The target is a Cof-type HAD-IIB family hydrolase from Acetilactobacillus jinshanensis.

Target sequence: MYKAVVFFDLDGTLLDSTKHVQASTLNALTSLRDNHVLPVISTGRNLLMISDIMRVTGVKTVICSNGSYIQYHHKVLNTITIPNAILQKLSLMTIKHQDAISFQTQHQVVLNQSTPLTVANYEHFNVDPPIQANFYQNHPINFVNLFTDKLDRYYINQFKGELHIVRNSPYCLDVMKSGVSKQLGVQILLKKLHLENVPTYAFGDGMNDINMFNEVDYSVAMGNALAPCKANGSFITDTNNRNGIAKGLKHYALI

Starting minibinder: MKAILESENGRKFELDEKDIEYLEKLGLLEEAKQYLESNGFTEPEEKITIELEGKTYTLTIKKE

Here is the predicted structure of the unmutated complex.
């Protein structure tokens, strides 16, 4: 049915620096679908935060929360949550260090406390999440953002074997259950759709994309990507502001 | 500070401001410099091995 699958990171990849989808990208996505190629959004955002982008792009297949949630059109293919005991430990530890977390379901974002980093981050997205430190007790949590400006390695070491923690933003780290990443999301999607034998491509810019690059046949780093991400790209396309999506797709003759 | 990242397959990238900020938040640049100085590595250019997301890199740091 599909001739190929293309996975797209969202922030810094499908979205330009103003958080919009450029016209060249919209045209390229239309050409992909006309060529019987399946476009997939693969993002750290939850489903709520990408609903407008799905509508604007027409992309209906998504890996959200760095692999914790997978949907094909309207069918949920997989969901993974973080155990409450681990969330409790993490929440208390962040309060002790004047850091914070946001608990995320696919439809909600809720803070354990407010800090300058949480304010700066959510003003950037023009949202005002409520504060409820015990939210995880009654709501399954797919994903957490951890707001710290200098304790990345401390948190990573404290939760080794329990959580997968990676920084993908100046404001916060992405936090998933151990073993979860965009790579796992890609593996599950391809298996559930029986697409293991078609050519696969991924576009990305961040550290949470390196694992996804390992899972596909052809990896494309954005021109604005971090150096470690570029180092793992089969091809380095132009930036997200300079038609990098369209140029990268043309490089592989997908459009 | 000037730093160059080399992948296992020999590709080299001069780190820009956002790359440096990323590595500093992980404590890799300052801690690595302090470790090398504490252990007697006082050359004008130092090379260390770092691991990021399961991949190994050589990081060359210049002490300018």
């Amino acid at each position: 049915m599909y001739k190929a699958v293309v996975f797209f990171d969202l922030d810094g990849t499908l979205l330009d620096s103003t958080k919009h989808v450029q016209a060249s990208t919209l045209n390229a996505l239309t050409s992909l679908r006309d060529n019987h190629v399946l476009p997939v959004i693969s993002t750290g955002r939850n489903l709520l935060m990408i609903s407008d982008i799905m509508r604007v792009t027409g992309v209906k297949t998504v890996i959200c929360s760095n692999g914790s949630y997978i949907q094909y059109h309207h069918k949920v293919l997989n969901t993974i949550t973080i155990p409450n005991a681990i969330l409790q430990k993490l929440s208390l530890m962040t309060i002790k260090h004047q850091d914070a977390i946001s608990f995320q379901t696919q439809h909600q974002v809720v803070l354990n406390q407010s800090t300058p980093l949480t304010v700066a981050n959510y003003e950037h997205f023009n949202v005002d999440p409520p504060i409820q430190a015990n939210f995880y007790q009654n709501h399954p949590i797919n994903f957490v953002n951890l707001f710290t400006d200098k304790l990345d390695r401390y948190y990573i070491n404290q939760f080794k074997g329990e959580l997968h923690i990676v920084r993908n933003s100046p404001y916060c780290l992405d936090v998933m259950k151990s073993g979860v990443s965009k790579q796992l999301g890609v593996q599950i999607l391809l298996k559930k759709l029986h697409l293991e034998n078609v050519p696969t491509y991924a576009f990305g810019d961040g550290m949470n994309d390196i694992n996804m690059f390992n899972e596909v046949d052809y990896s494309v780093a954005m021109g604005n990507a971090l150096a470690p991400c570029k180092a793992n790209g089969s091809f380095i396309t132009d930036t997200n502001n300079r038609n990098g999506i369209a140029k990268g797709l043309k490089h592989y003759a997908l459009i | 500070m000037k730093a160059i990242l080399e992948s296992e397959n020999g590709r080299k990238f001069e780190l820009d401001e956002k790359d440096i900020e990323y590595l500093e938040k992980l404590g890799l640049l300052e801690e690595a410099k302090q470790y090398l100085e504490s252990n007697g590595f006082t050359e004008p250019e130092e090379k260390i091995t770092i691991e990021l997301e399961g991949k190994t890199y050589t990081l060359t740091i210049k002490k300018e």

All structures and changes in binding here are computed predictions, not laboratory measurements.

## Step 1: E53→S/Y57→V

The predicted verdict on E53→S/Y57→V is greatly reduced binding. In the starting binder, loop residue E53 hydrogen-bonds to target H164 and rests against target V166, while Y57 on strand 4 covers target P228 and hydrogen-bonds to target N232. Both replacements are shorter and may not reach these partners, but the variant cannot be placed reliably on the target. The starting sequence remains the working design.

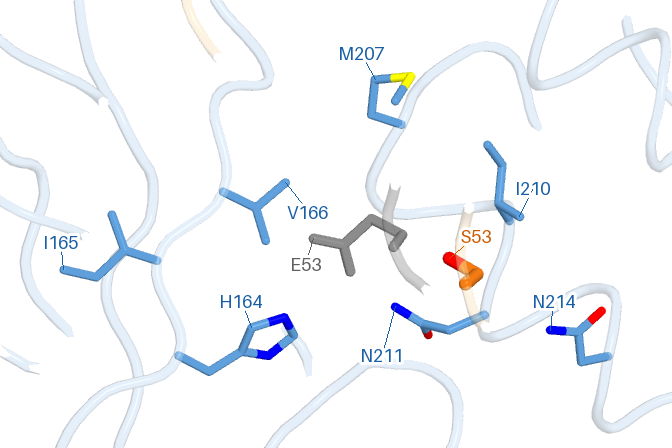
E53→S beside target H164, V166 and N211, with the old side chain gray, the new one orange and target residues blue. Each close-up shows one of several predicted models, with close polar atoms joined by dashes; some don't hold up in repeat predictions, and the text doesn't count them.

## Step 2: L5→M/K18→R

Predicted binding after L5→M/K18→R is about the same. On binder strand 1, methionine meets target A227 and P228 just as leucine does. On helix 1, R18 keeps lysine's contacts with target L226 and the backbone of target N224, and adds a salt bridge to target D205. Binder L52 slips off target P228, which may offset that gain. Neither mutation is kept.

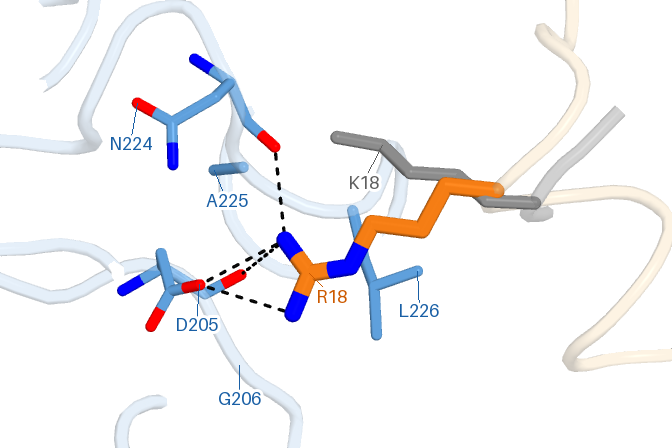
K18→R near target D205, N224 and L226.

## Step 3: F13→W/L52→M

Against the target, the F13→W/L52→M variant is predicted to perform far worse than the working design. F13 on binder strand 2 nestles among target K230, A231 and I236, whereas tryptophan lies against target A227 and P228, perhaps because it is too large for the original spot. On strand 3, M52 retains leucine's contact with target M207 but loses P228. Either mutation could be responsible, and both are dropped.

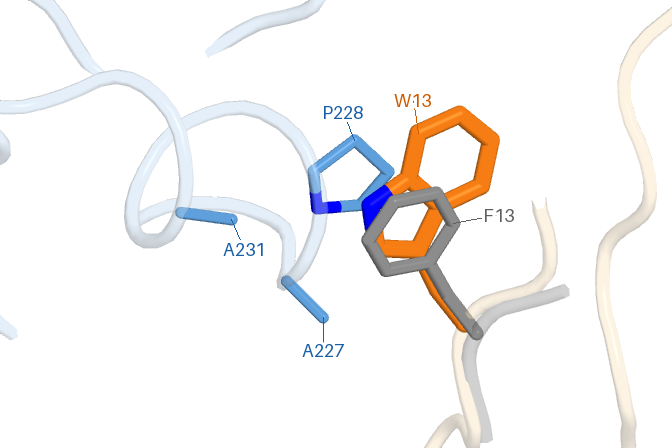
F13→W with target A227, P228 and A231, the old binder overlaid on the new pose.

## Step 4: D19→Y/E31→Y/K55→R

D19→Y/E31→Y/K55→R: a much worse binder, by prediction. In the working design, D19 on helix 1 hydrogen-bonds to the backbone of target A227. K55 on strand 4 lies along target I210 and N232 and hydrogen-bonds to target N214, while E31 on helix 2 has no lasting contact. The variant has no dependable modelled position, so the cause stays open and the working design stands.

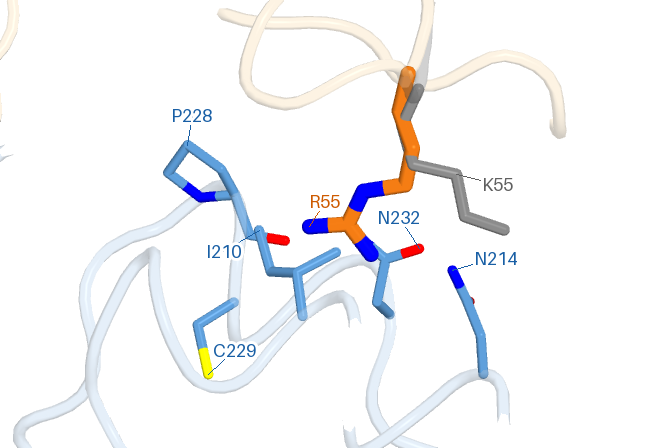
K55→R near target I210, N214 and N232, the variant overlaid on the earlier design's pose.

## Step 5: F13→Y/L52→Q

If the binder undergoes F13→Y/L52→Q, its complex with the target is expected to form far less readily. Both mutations add polar groups at largely nonpolar contacts: F13 against target A231 and I236, and L52 against target M207 and P228. Burying those groups may be costly, though the modelled complex is too uncertain to show it. The pair is discarded.

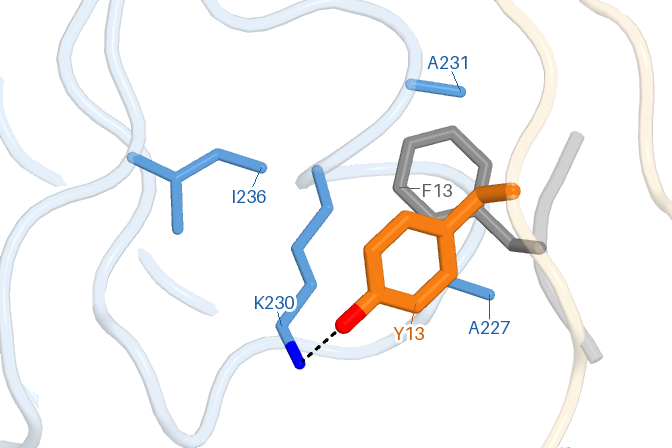
F13→Y among target A227, K230, A231 and I236.

## Step 6: L15→D/L52→M

If you make L15→D/L52→M in this binder, predicted binding goes down sharply. Binder loop residue L15 only grazes target A227, and no trustworthy placement reveals the new contacts. Aspartate might unsettle the binder's fold, or methionine might fit target M207 and P228 less well than branched leucine. Step 3 also contains L52→M, but neither step isolates it. The working design is unchanged.

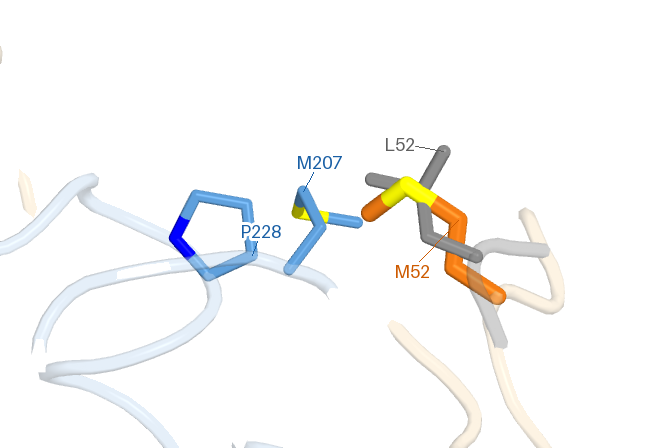
L52→M beside target M207 and P228.

## Step 7: F13→L/L26→R

The computed verdict on F13→L/L26→R is reduced binding. Binder L13 keeps target K230 and A231 and gains A227, but no longer reaches I236. On helix 1, position 26 trades target D152 for target R167, bringing two positive side chains together. The shorter reach or the repulsion may outweigh new contacts from binder S7 and R11 to target A231. Neither mutation carries forward.

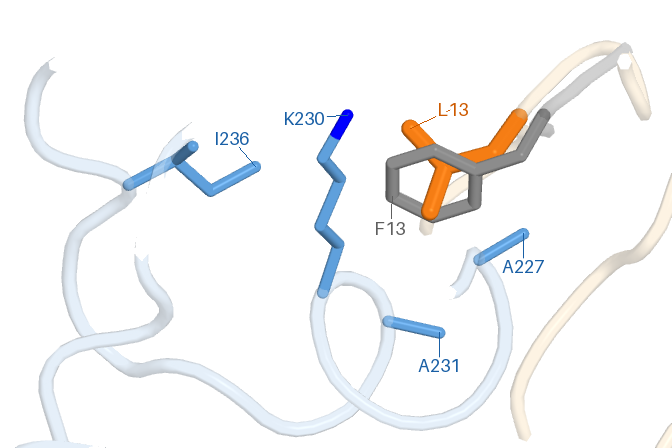
F13→L with target A227, K230, A231 and I236.

## Step 8: Y22→H/L28→T

Modelled binding after Y22→H/L28→T is much weaker. Y22 on binder helix 1 spans target R167, M207 and L226, while the smaller, polar histidine touches only target N168 and L226. Position 28 on helix 2 has no persistent target contact before or after, although threonine could destabilize that helix. Lost packing at 22 is a plausible cause, and both mutations are set aside.

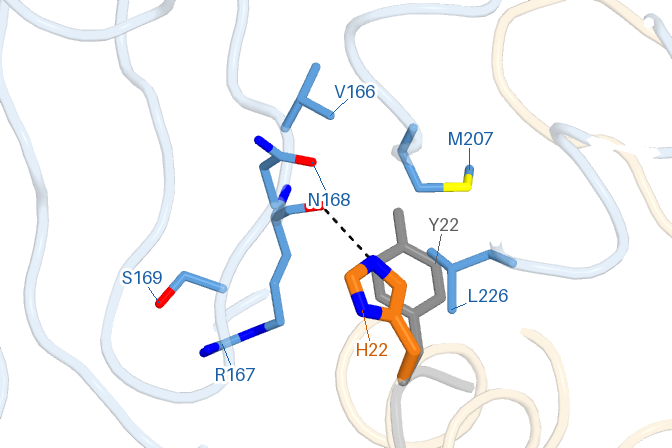
Y22→H near target R167, N168, M207 and L226.

## Step 9: Y22→M/E53→R

The Y22→M/E53→R variant is predicted to perform on par with the working design. Binder M22 preserves tyrosine's partners and adds target N168 and S169, suggesting that a ring is not essential here. R53 leaves target H164 and V166 to hydrogen-bond with target N168 and the backbones of R167 and M207. Helix 1 gains further contacts, but binder Y57 loses target P228. These exchanges may cancel out, and the working design stays.

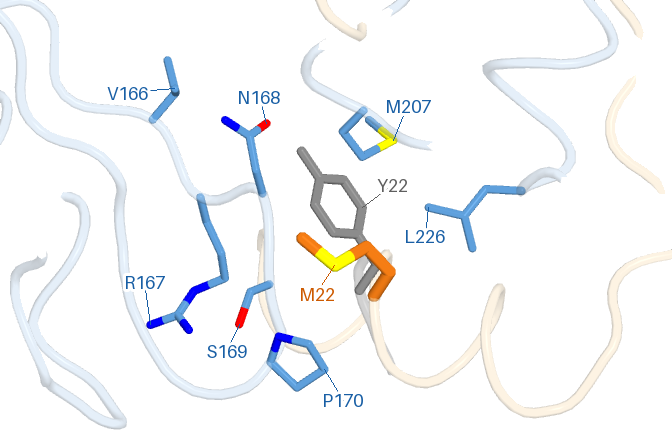
Y22→M alongside target R167, N168, S169, M207 and L226.

## Step 10: K25→H/L28→Y

K25→H/L28→Y: a better binder, as modelled. K25 on helix 1 holds a positive charge close to target R167. Histidine, usually neutral, keeps that contact, probably with less repulsion, and hydrogen-bonds to the backbone of target D149. The larger Y28 lets helix 2 reach target R153, which binder L26 now touches too. Either mutation may contribute, and both enter the working design.

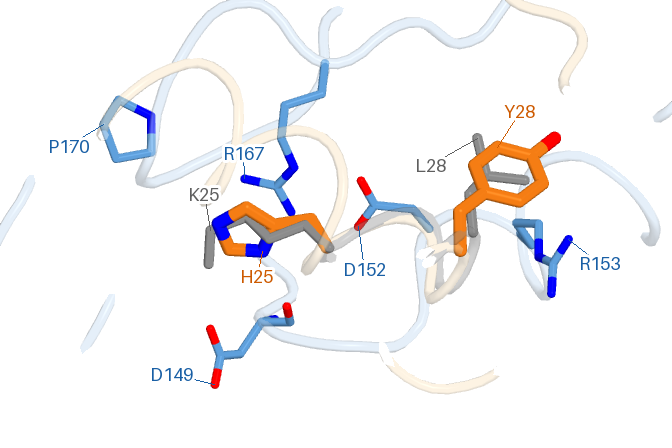
K25→H and L28→Y with target D149, R153 and R167.

## Step 11: R11→M/E21→K/L26→H

With R11→M/E21→K/L26→H, the complex is expected to form less readily. R11 on binder strand 2 hydrogen-bonds to the target backbone at K230, A231 and G233, whereas methionine merely rests on A231. On helix 1, K21 loses glutamate's glancing contact with target P170, and H26 reproduces leucine's contacts with target D152 and R153. The missing hydrogen bonds seem the likeliest cause. None of these mutations is retained.

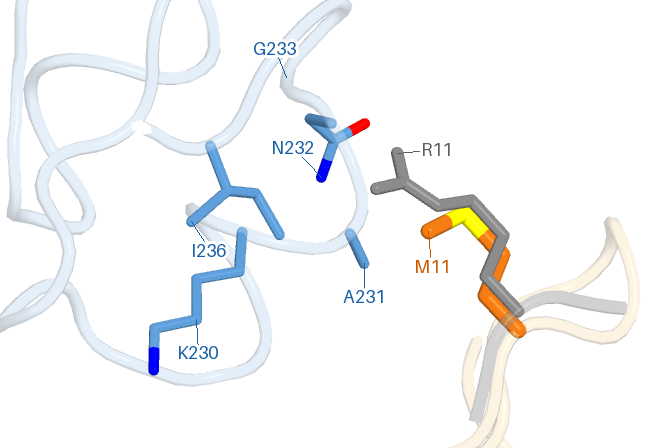
R11→M near target K230, A231 and G233.

## Step 12: F13→Y/K55→R

If you make F13→Y/K55→R, computed binding goes down. Binder Y13 gains a hydrogen bond to the backbone of target K230 but loses target I236, and binder R11 gives up its own bond to that backbone. R55 keeps lysine's hydrogen bonds to target N214 and N232 but leaves target I210. Polar contacts apparently do not make up for lost packing against these isoleucines. The working design keeps F13 and K55.

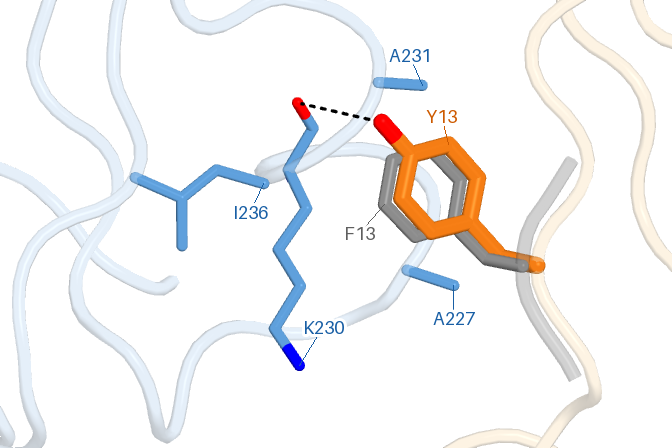
F13→Y beside target K230, A231 and I236.

## Step 13: L15→M/L52→R/Y57→W

The predicted verdict on L15→M/L52→R/Y57→W is severely reduced binding. Binder L52 and Y57 both lean on target P228, with L15 at the edge of the interface. A charge at 52 and a bulkier ring at 57 could disrupt this nonpolar patch, but the variant's placement is too uncertain to tell. The mutations are not adopted.

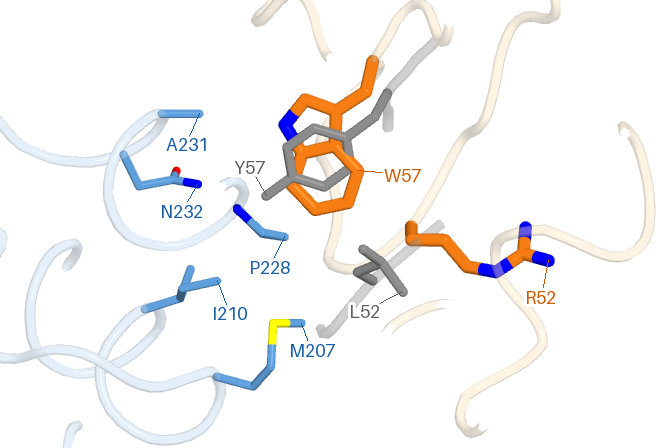
Y57→W and L52→R around target M207, P228 and N232.

## Step 14: L26→I/Y35→A

Predicted binding after L26→I/Y35→A is stronger. Binder I26 sits against target D152 and R153 as leucine does, though without its backbone hydrogen bond to R153. Position 35 on helix 2 makes no sustained target contact as either residue. The contacts do not explain the gain. Both mutations join the working design.

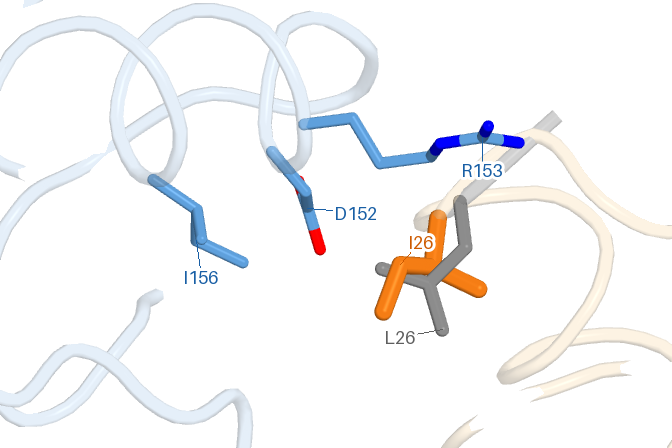
L26→I near target D152, R153 and I156.

## Step 15: D16→T/Y22→I/L29→I

The D16→T/Y22→I/L29→I variant is predicted to outperform the working design. Binder I22 keeps target R167 and L226 and exchanges M207 for S169 and P170. Nearby, binder H25 gains target P170, I26 gains target R167, and K18 swaps its hydrogen bond to the target N224 backbone for a salt bridge with target D205. A compact nonpolar residue at 22 may let helix 1 settle differently. Binder positions 16, in a loop, and 29, on helix 2, have no steady partners on the target but could act indirectly. All three mutations are kept.

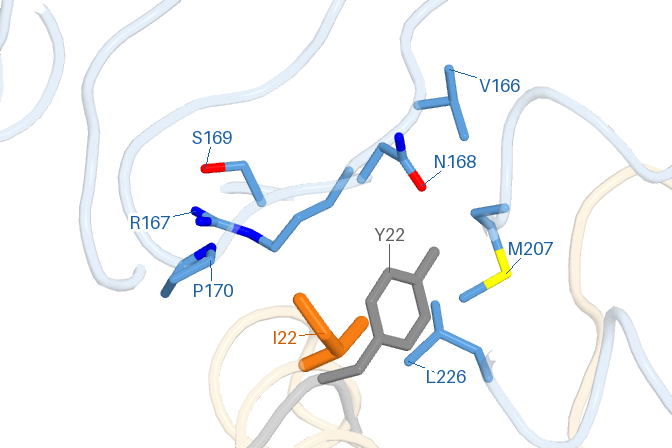
Y22→I among target R167, S169, P170, M207 and L226.

## Final design

The best design carries D16→T/Y22→I/K25→H/L26→I/L28→Y/L29→I/Y35→A. Its interface is modelled with confidence, and it is predicted to bind far better than the starting minibinder.

Final sequence: MKAILESENGRKFELTEKDIEILEHIGYIEEAKQALESNGFTEPEEKITIELEGKTYTLTIKKE

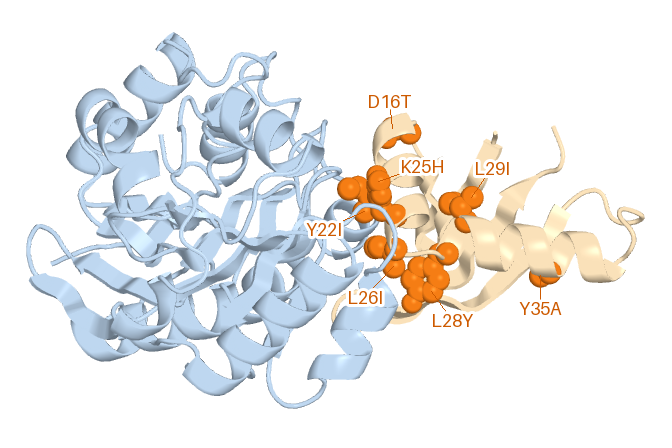
The whole final complex, with the target pale blue, the binder pale orange and side chains that differ from the start as orange spheres.

## What this target wants

On the binder's strands, the predictions favor the original residues. L5, F13, L52 and Y57 cover a largely nonpolar surface formed by target M207, A227, P228, A231 and I236. Around them, polar side chains supply hydrogen bonds: R11 to the target backbone near A231, D19 to the backbone of target A227, E53 to target H164 and N211, and K55 to target N214 and N232.

On the helices, the predictions favor a nonpolar residue at 22 that reaches target R167 and L226, histidine at 25 beside target R167 and D149, an aliphatic residue at 26, and tyrosine at 28 against target R153. In the final model, K18 and E31 also pair with the opposite charges of target D205 and R153.

Variants that replace F13 or L52, shorten E53 and Y57 together, or remove R11's hydrogen bonds are all predicted to bind worse, and positive charge at binder 25 or 26 looks best avoided. Because the mutations come in combinations, these preferences at single positions remain inferences.